User: How can a nanobody grip a largely helical site where exposed hydrophobic side chains lie among acidic ones? The target is a site-specific recombinase of the phage integrase family from Enterobacteriaceae, possibly a single domain.

Target: MSIKKLDDGRYEVDIRPRGRDGKRIRRKFERKAEAVAFERYTIAYASQKEWAGQRADRRTLSELLDIWWKYHGQNHEHGTKEFNHLLKTISGIGDIPVSRMSKRALMDYRSMRLRDGISAATINRDMYRLSGMFTKLIQLDEFSGQHPIPTDCRHWRRPTLK

Starting nanobody: QVQLVESGGGSVQAGGSLRLSCAASGRTDDIILMAWFRQAPGKERENVAVIFFNSGSTYYAESVKGRFTISRDNAKNTVYLQMNSLKPEDTAVYYCAAMEPSSRYPPGGYFFQYWGQGTQVTVSS

This is the structural model for those sequences.
Amino acid sequence: MSIKKLDDGRYEVDIRPRGRDGKRIRRKFERKAEAVAFERYTIAYASQKEWAGQRADRRTLSELLDIWWKYHGQNHEHGTKEFNHLLKTISGIGDIPVSRMSKRALMDYRSMRLRDGISAATINRDMYRLSGMFTKLIQLDEFSGQHPIPTDCRHWRRPTLK
Amino acid sequence: QVQLVESGGGSVQAGGSLRLSCAASGRTDDIILMAWFRQAPGKERENVAVIFFNSGSTYYAESVKGRFTISRDNAKNTVYLQMNSLKPEDTAVYYCAAMEPSSRYPPGGYFFQYWGQGTQVTVSS
């Protein structure tokens, strides 16, 4: 529950409306109804803005890589190697609009790489780097909305079938 | 839909220079970036340089930084690779490649949708 009653009788709303990678919002209210209304409005506003941002964002993965490279990667230690890996991963997924990112797209990429004989550990590093690109873009305010890489796609376990 | 034609390859002594050209024709309006790759015998194809069309940003592999320069002539849809201070390890077939947006998941296997035929660069000692 994102609303809790404090010892002084007030109600605290404690939420991350844009997920664990977004800003934390904490507010205290004298009445529970006010806390509930604030929570509902804040979540609805964040969801509406996130949804509008994702739907309006026609940029492809390679265009976002360009922004990442321009503002971070070319000045980052090891950025050259990260760029090369990111470009290879993006080409393997397909240079799709970020609004088309999905768990299915990432699972298809994983299946393709496994069929090519690439280890699960290497694929997990691919996903970690791609996730890091989006985290950085969000931090730079160059990407808005929910982080497009689902948490459970960032470190897949090695298949148990051998 | 997009055709890429490389030119400018050849033989040169170590320390020399060559300039590769890649002319893009056909439906080029959607190209987001172009790149140079190279493949030496017995080795995997590797990315050498990238130019992003919208920003003009450039990327270079560590092995060619400071020696190679990628550039674009927007009016002619042509990308160049100026290769200076050439070394015998630069000997390879050089490929031009182009990327455009995809509206669906790819069949897999390739980095880019469009590839040139390749041009040989040979650097002798």

Expert: It must cover the greasy surface while giving nearby charges polar partners. All structures and binding outcomes here are computed predictions, not measurements. Numbering runs sequentially along each chain, and each design modifies the incumbent, the best binder so far.

User: What about aspartate in place of Met99, arginine in place of Glu100 and valine in place of Arg104? Met99 rests on target Ser91 and Asp95; the others graze Asp95 and Ile96, respectively.

Expert: The set is predicted to be tolerated, without gain, so the start remains the incumbent. Asp99 hydrogen-bonds to target Ser62, perhaps offsetting repulsion from Asp95. Binder Ser57 loses its hydrogen bond to target Asp66.

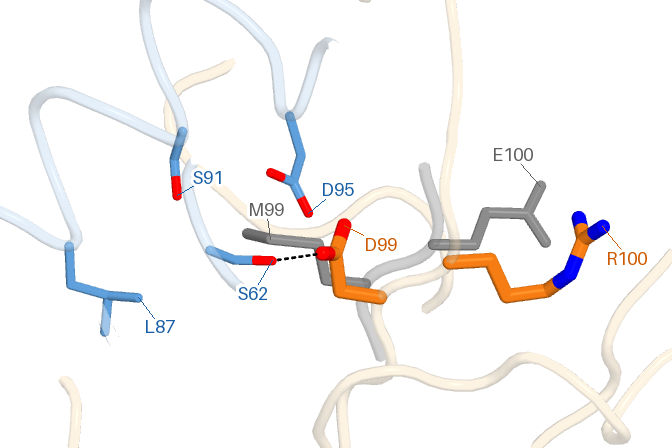
Aspartate in place of Met99 and arginine in place of Glu100 near target Ser62 and Asp95, with old side chains gray, new orange and target blue. Each close-up shows one of several predicted models, with close polar atoms joined by dashes; some don't hold up in repeat predictions, and the text doesn't count them.

User: And alanine in place of Ser57 with isoleucine in place of Tyr59? In CDR2, the serine bonds to target Asp66, and the tyrosine covers Trp69, Thr80 and Phe83.

Expert: This is predicted to be severely damaging. No reliable pose emerges; losing a hydroxyl and an aromatic ring together may unseat the loop.

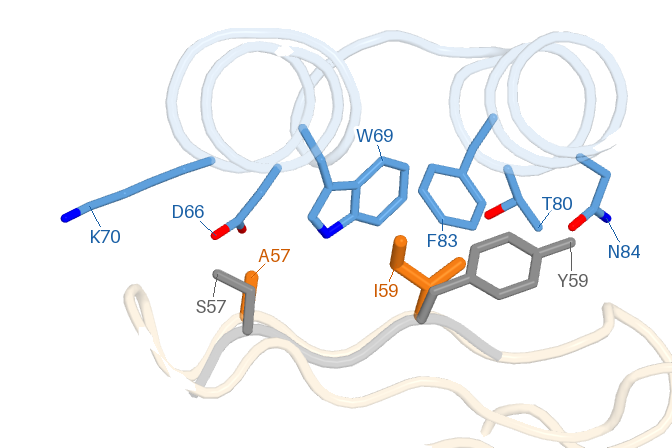
Isoleucine in place of Tyr59 and alanine in place of Ser57, near target Asp66, Trp69 and Phe83.

User: What of valine in place of Ile32, lysine in place of Asn54 and glycine in place of Ser102? Ile32 touches target Thr60 and Glu63, Asn54 hydrogen-bonds to Glu63, and Ser102 pairs backbones with Asp95.

Expert: This design is expected to be a stronger binder and becomes the incumbent. Lys54 forms a salt bridge with target Glu63, a plausible but unisolated cause. Gly102 keeps the backbone bond, which needs no side chain, while Val32 makes little contact.

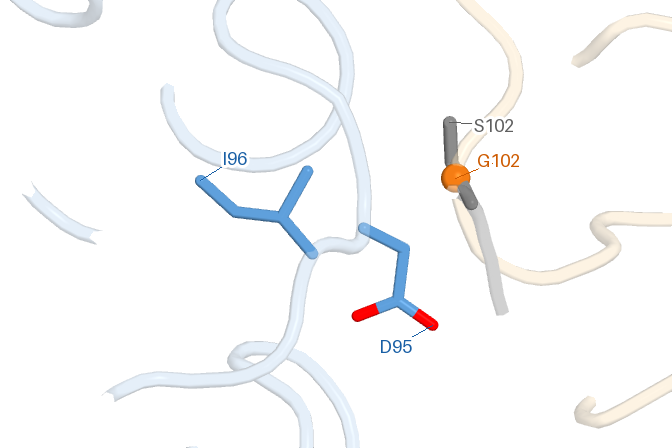
Glycine in place of Ser102, beside target Asp95 and Ile96.

User: How about arginine in place of Gly102, glutamine in place of Tyr105 and serine in place of Phe111? In CDR3, these respectively bond to target Asp95, brush Gly92 and lean on Lys88.

Expert: Predicted binding is about unchanged, and the incumbent stays. Arg102 retains the backbone bond and Gln105 only skims the surface. Ser111 gains a backbone hydrogen bond with target Ser91, possibly compensating for the missing ring.

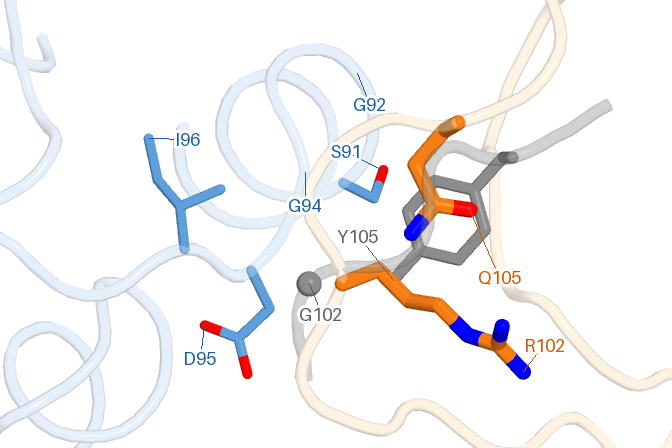
Glutamine in place of Tyr105 and arginine in place of Gly102, near target Gly92 and Asp95.

User: Consider lysine in place of Met99, tyrosine in place of Gly102 and histidine in place of Arg104. The first two contact target Asp95; Arg104 now forms a salt bridge with Asp108.

Expert: The combination underperforms in silico. The pose shifts: Lys99 pairs with target Asp95, Tyr102 reaches Tyr45 and Lys49, and His104 meets Phe38. These apparently fail to repay lost CDR2 contacts, including the Lys54 salt bridge.

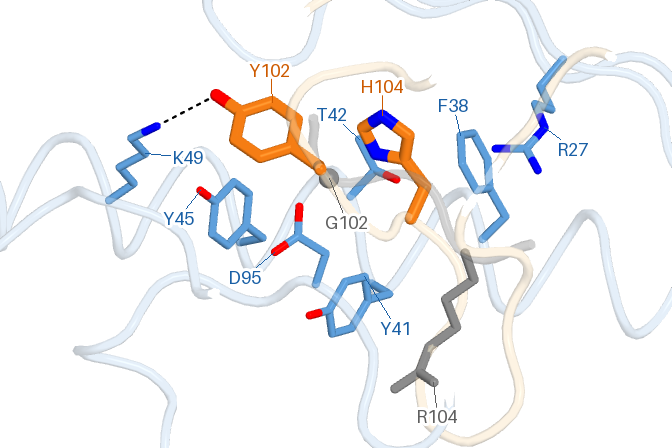
Tyrosine in place of Gly102 and histidine in place of Arg104 near target Phe38, Tyr45 and Lys49, with the old binder overlaid on the new pose.

User: And serine in place of Tyr59 with tyrosine in place of Phe111? The old rings lie against the target's Trp69 patch and Lys88, respectively.

Expert: Together they are expected to reduce affinity. Ser59 still touches target Trp69 and Phe83 but misses Thr80, while Tyr111 lies on Ser91, Gly92 and Met112. Thinner coverage of the aromatic patch may be responsible.

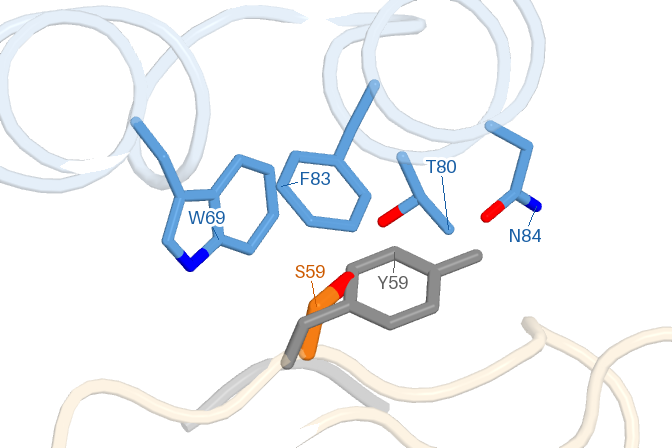
Serine in place of Tyr59, facing target Trp69, Thr80 and Phe83.

User: What about aspartate in place of Ser55, leucine in place of Ser103 and isoleucine in place of Arg104? Ser55 hydrogen-bonds to target Asp66, Ser103 grazes Gly94 and Asp95, and Arg104 pairs with Asp108.

Expert: These are predicted to weaken binding. Asp55 gains a salt bridge to target Lys70 but sits near Asp66, Leu103 scarcely reaches Ile96, and Ile104 has no lasting partner. Repulsion and the lost arginine bridge could both contribute.

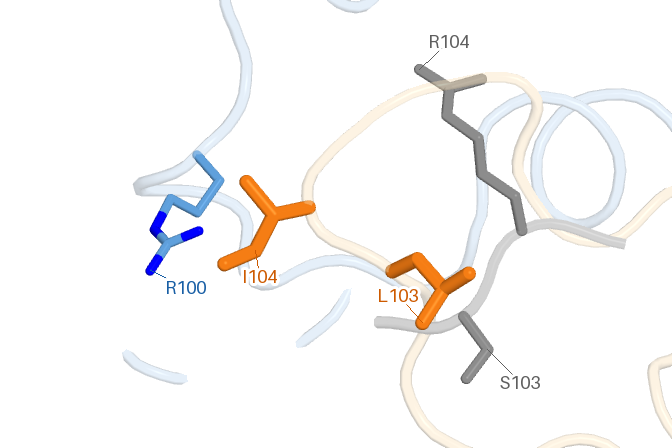
Isoleucine in place of Arg104 and leucine in place of Ser103 near target Arg100, with the old binder overlaid on the new pose.

User: Take glutamine in place of Phe52, aspartate in place of Ser57 and glutamine in place of Phe111. Phe52 lies on target Asp66 and Phe83, Ser57 bonds to Asp66, and Phe111 touches Lys88.

Expert: A far weaker binder is expected, with no dependable placement. Removing aromatic packing while putting an acid beside target Asp66 is a likely explanation.

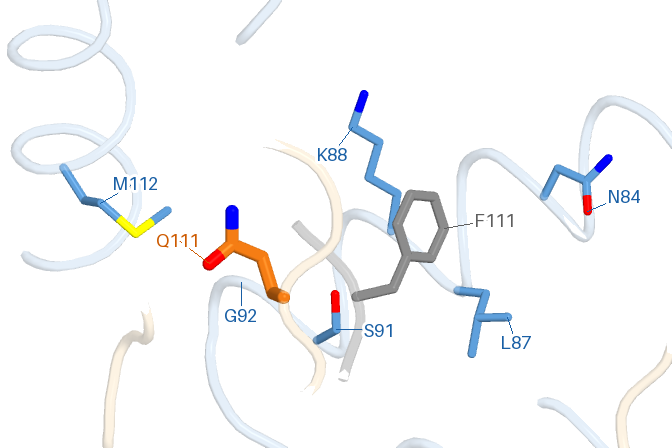
Glutamine in place of Phe111, near target Leu87, Lys88 and Ser91.

User: And lysine in place of Phe52 with tyrosine in place of Ser57, both contacts of target Asp66?

Expert: This pair underperforms badly in silico, leaving the pose uncertain. Lysine might complement the acid, but probably cannot replace a ring against target Phe83, and tyrosine may crowd the site.

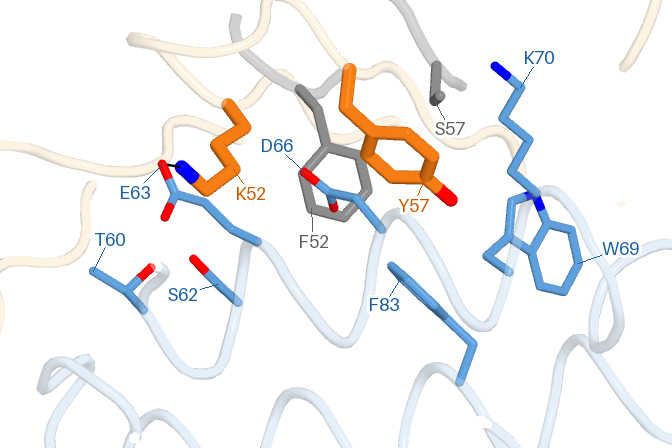
Lysine in place of Phe52 and tyrosine in place of Ser57, around target Asp66 and Phe83.

User: How do valine in place of Leu33, phenylalanine in place of Tyr59 and leucine in place of Tyr110 fare? Leu33 brushes target Ser62 and Leu87, Tyr59 covers the Trp69 patch, and Tyr110 meets Lys88.

Expert: They are predicted to be tolerated but are not carried forward. Val33 and Leu110 make no persistent contact. Phe59 keeps the patch covered and adds target Asn84, suggesting that the ring matters more than its hydroxyl.

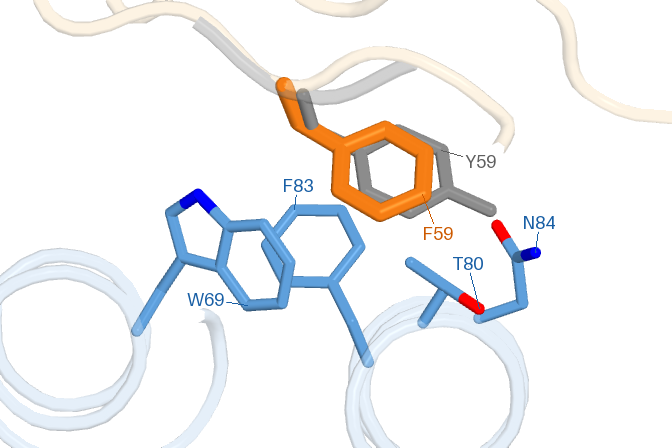
Phenylalanine in place of Tyr59, against target Trp69, Phe83 and Asn84.

User: What of serine in place of Phe52 and glycine in place of Ser103? The ring sits on target Asp66 and Phe83; Ser103 skims Gly94 and Asp95.

Expert: Affinity is expected to fall sharply, and no trustworthy pose results. Since Ser103 makes so little contact, suspicion falls on the missing ring.

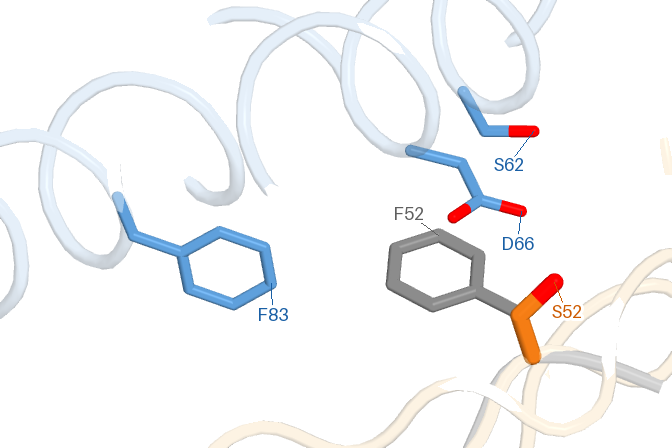
Serine in place of Phe52 near target Asp66 and Phe83, superimposed on the earlier pose.

User: And serine in place of Pro101 with leucine in place of Phe112? The proline grazes target Thr60 and Asp95; the phenylalanine rests on Leu87.

Expert: The pair is predicted to be advantageous, giving a new incumbent. Both positions keep their partners. Binder Ser103 gains a backbone bond with target Asp95 and Arg104 settles against Gly92 and Ile93, although binder Glu62 loses its hydrogen bond to target Thr80. CDR3 may seat better, but neither change can be credited alone.

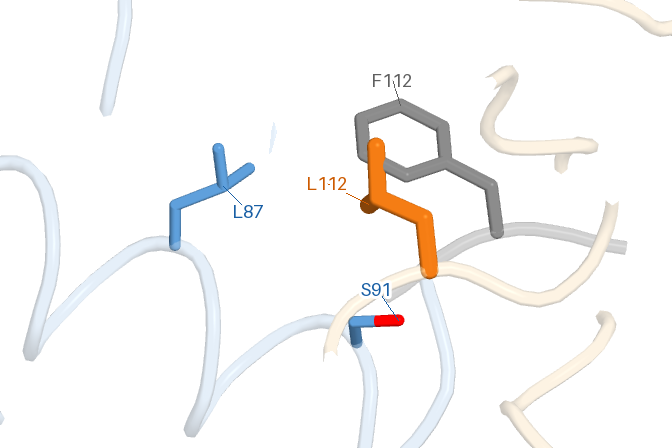
Leucine in place of Phe112, beside target Leu87 and Ser91.

User: Consider alanine in place of Leu33, methionine in place of Lys54 and leucine in place of Phe111. Leu33 brushes target Leu87, Lys54 pairs with Glu63, and Phe111 now spans Asn84, Leu87 and Lys88.

Expert: This is predicted to weaken binding greatly. Ala33 loses touch and Met54 hardly reaches target Glu63. Leu111 keeps a backbone bond to Ser91 but covers only Lys88. The missing salt bridge and looser CDR3 contacts plausibly add up.

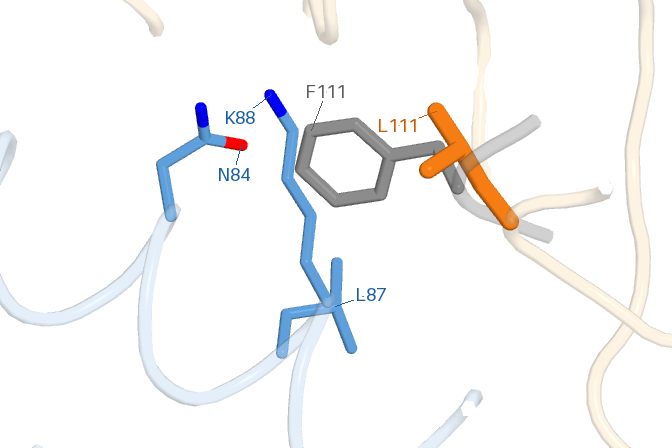
Leucine in place of Phe111, near target Asn84, Leu87 and Lys88.

User: What about asparagine in place of Phe52, histidine in place of Gly102 and methionine in place of Leu112? Phe52 contacts target Leu65, Asp66 and Phe83, Gly102 bonds to Asp95, and Leu112 touches Leu87.

Expert: The design underperforms heavily in silico. Without a credible pose, contacts cannot explain it, though losing Phe52 is a recurring suspect.

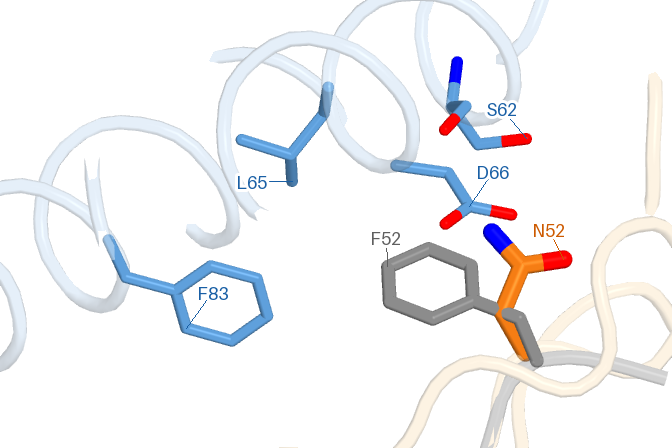
Asparagine in place of Phe52 near target Leu65, Asp66 and Phe83, superimposed on the earlier pose.

User: And lysine in place of Ser57, asparagine in place of Tyr59 and asparagine in place of Phe111? They engage target Asp66, the Trp69 patch and the surface around Leu87, respectively.

Expert: These are predicted to be highly damaging. Lys57 trades its hydrogen bond for contact with target Lys70, Asn59 loses Thr80 and Asn84, and Asn111 retains only the backbone bond to Ser91. Small amides probably cover this surface too sparsely.

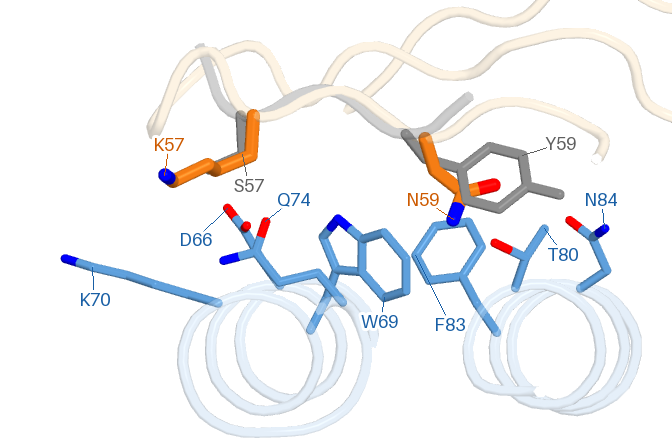
Asparagine in place of Tyr59 and lysine in place of Ser57, near target Asp66, Trp69 and Lys70.

User: Which design is best overall?

Expert: The incumbent carrying Val32, Lys54, Ser101, Gly102 and Leu112 is expected to be a far stronger binder than the start: QVQLVESGGGSVQAGGSLRLSCAASGRTDDIVLMAWFRQAPGKERENVAVIFFKSGSTYYAESVKGRFTISRDNAKNTVYLQMNSLKPEDTAVYYCAAMESGSRYPPGGYFLQYWGQGTQVTVSS

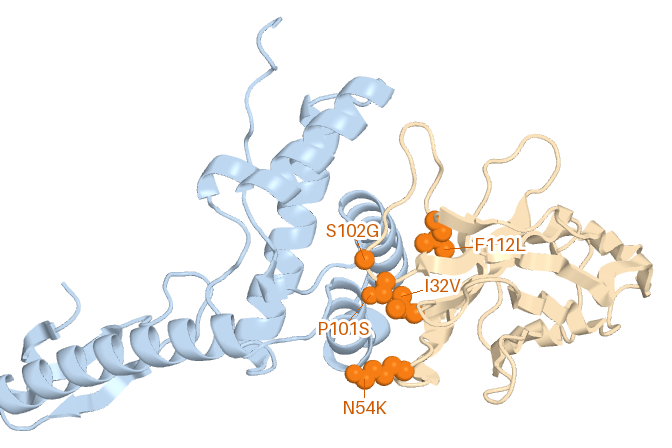
The final complex, with target pale blue, binder pale orange and side chains differing from the start as orange spheres.

User: What does this target want from a binder?

Expert: Because changes come in groups, individual roles are inferred. The predictions favor aromatic rings at binder positions 52 and 59 over the target's Phe83 and Trp69 patch, lysine at 54 opposite Glu63, and small hydroxyl side chains at 55 and 57 beside Asp66. In CDR3 they favor backbone bonds to target Ser91 and Asp95, with leucine at 112 sufficient against Leu87. Binder Phe111 adds packing, though serine is tolerated there in one combination. They argue against replacing Phe52, removing the ring at 59 or placing acids near target Asp66.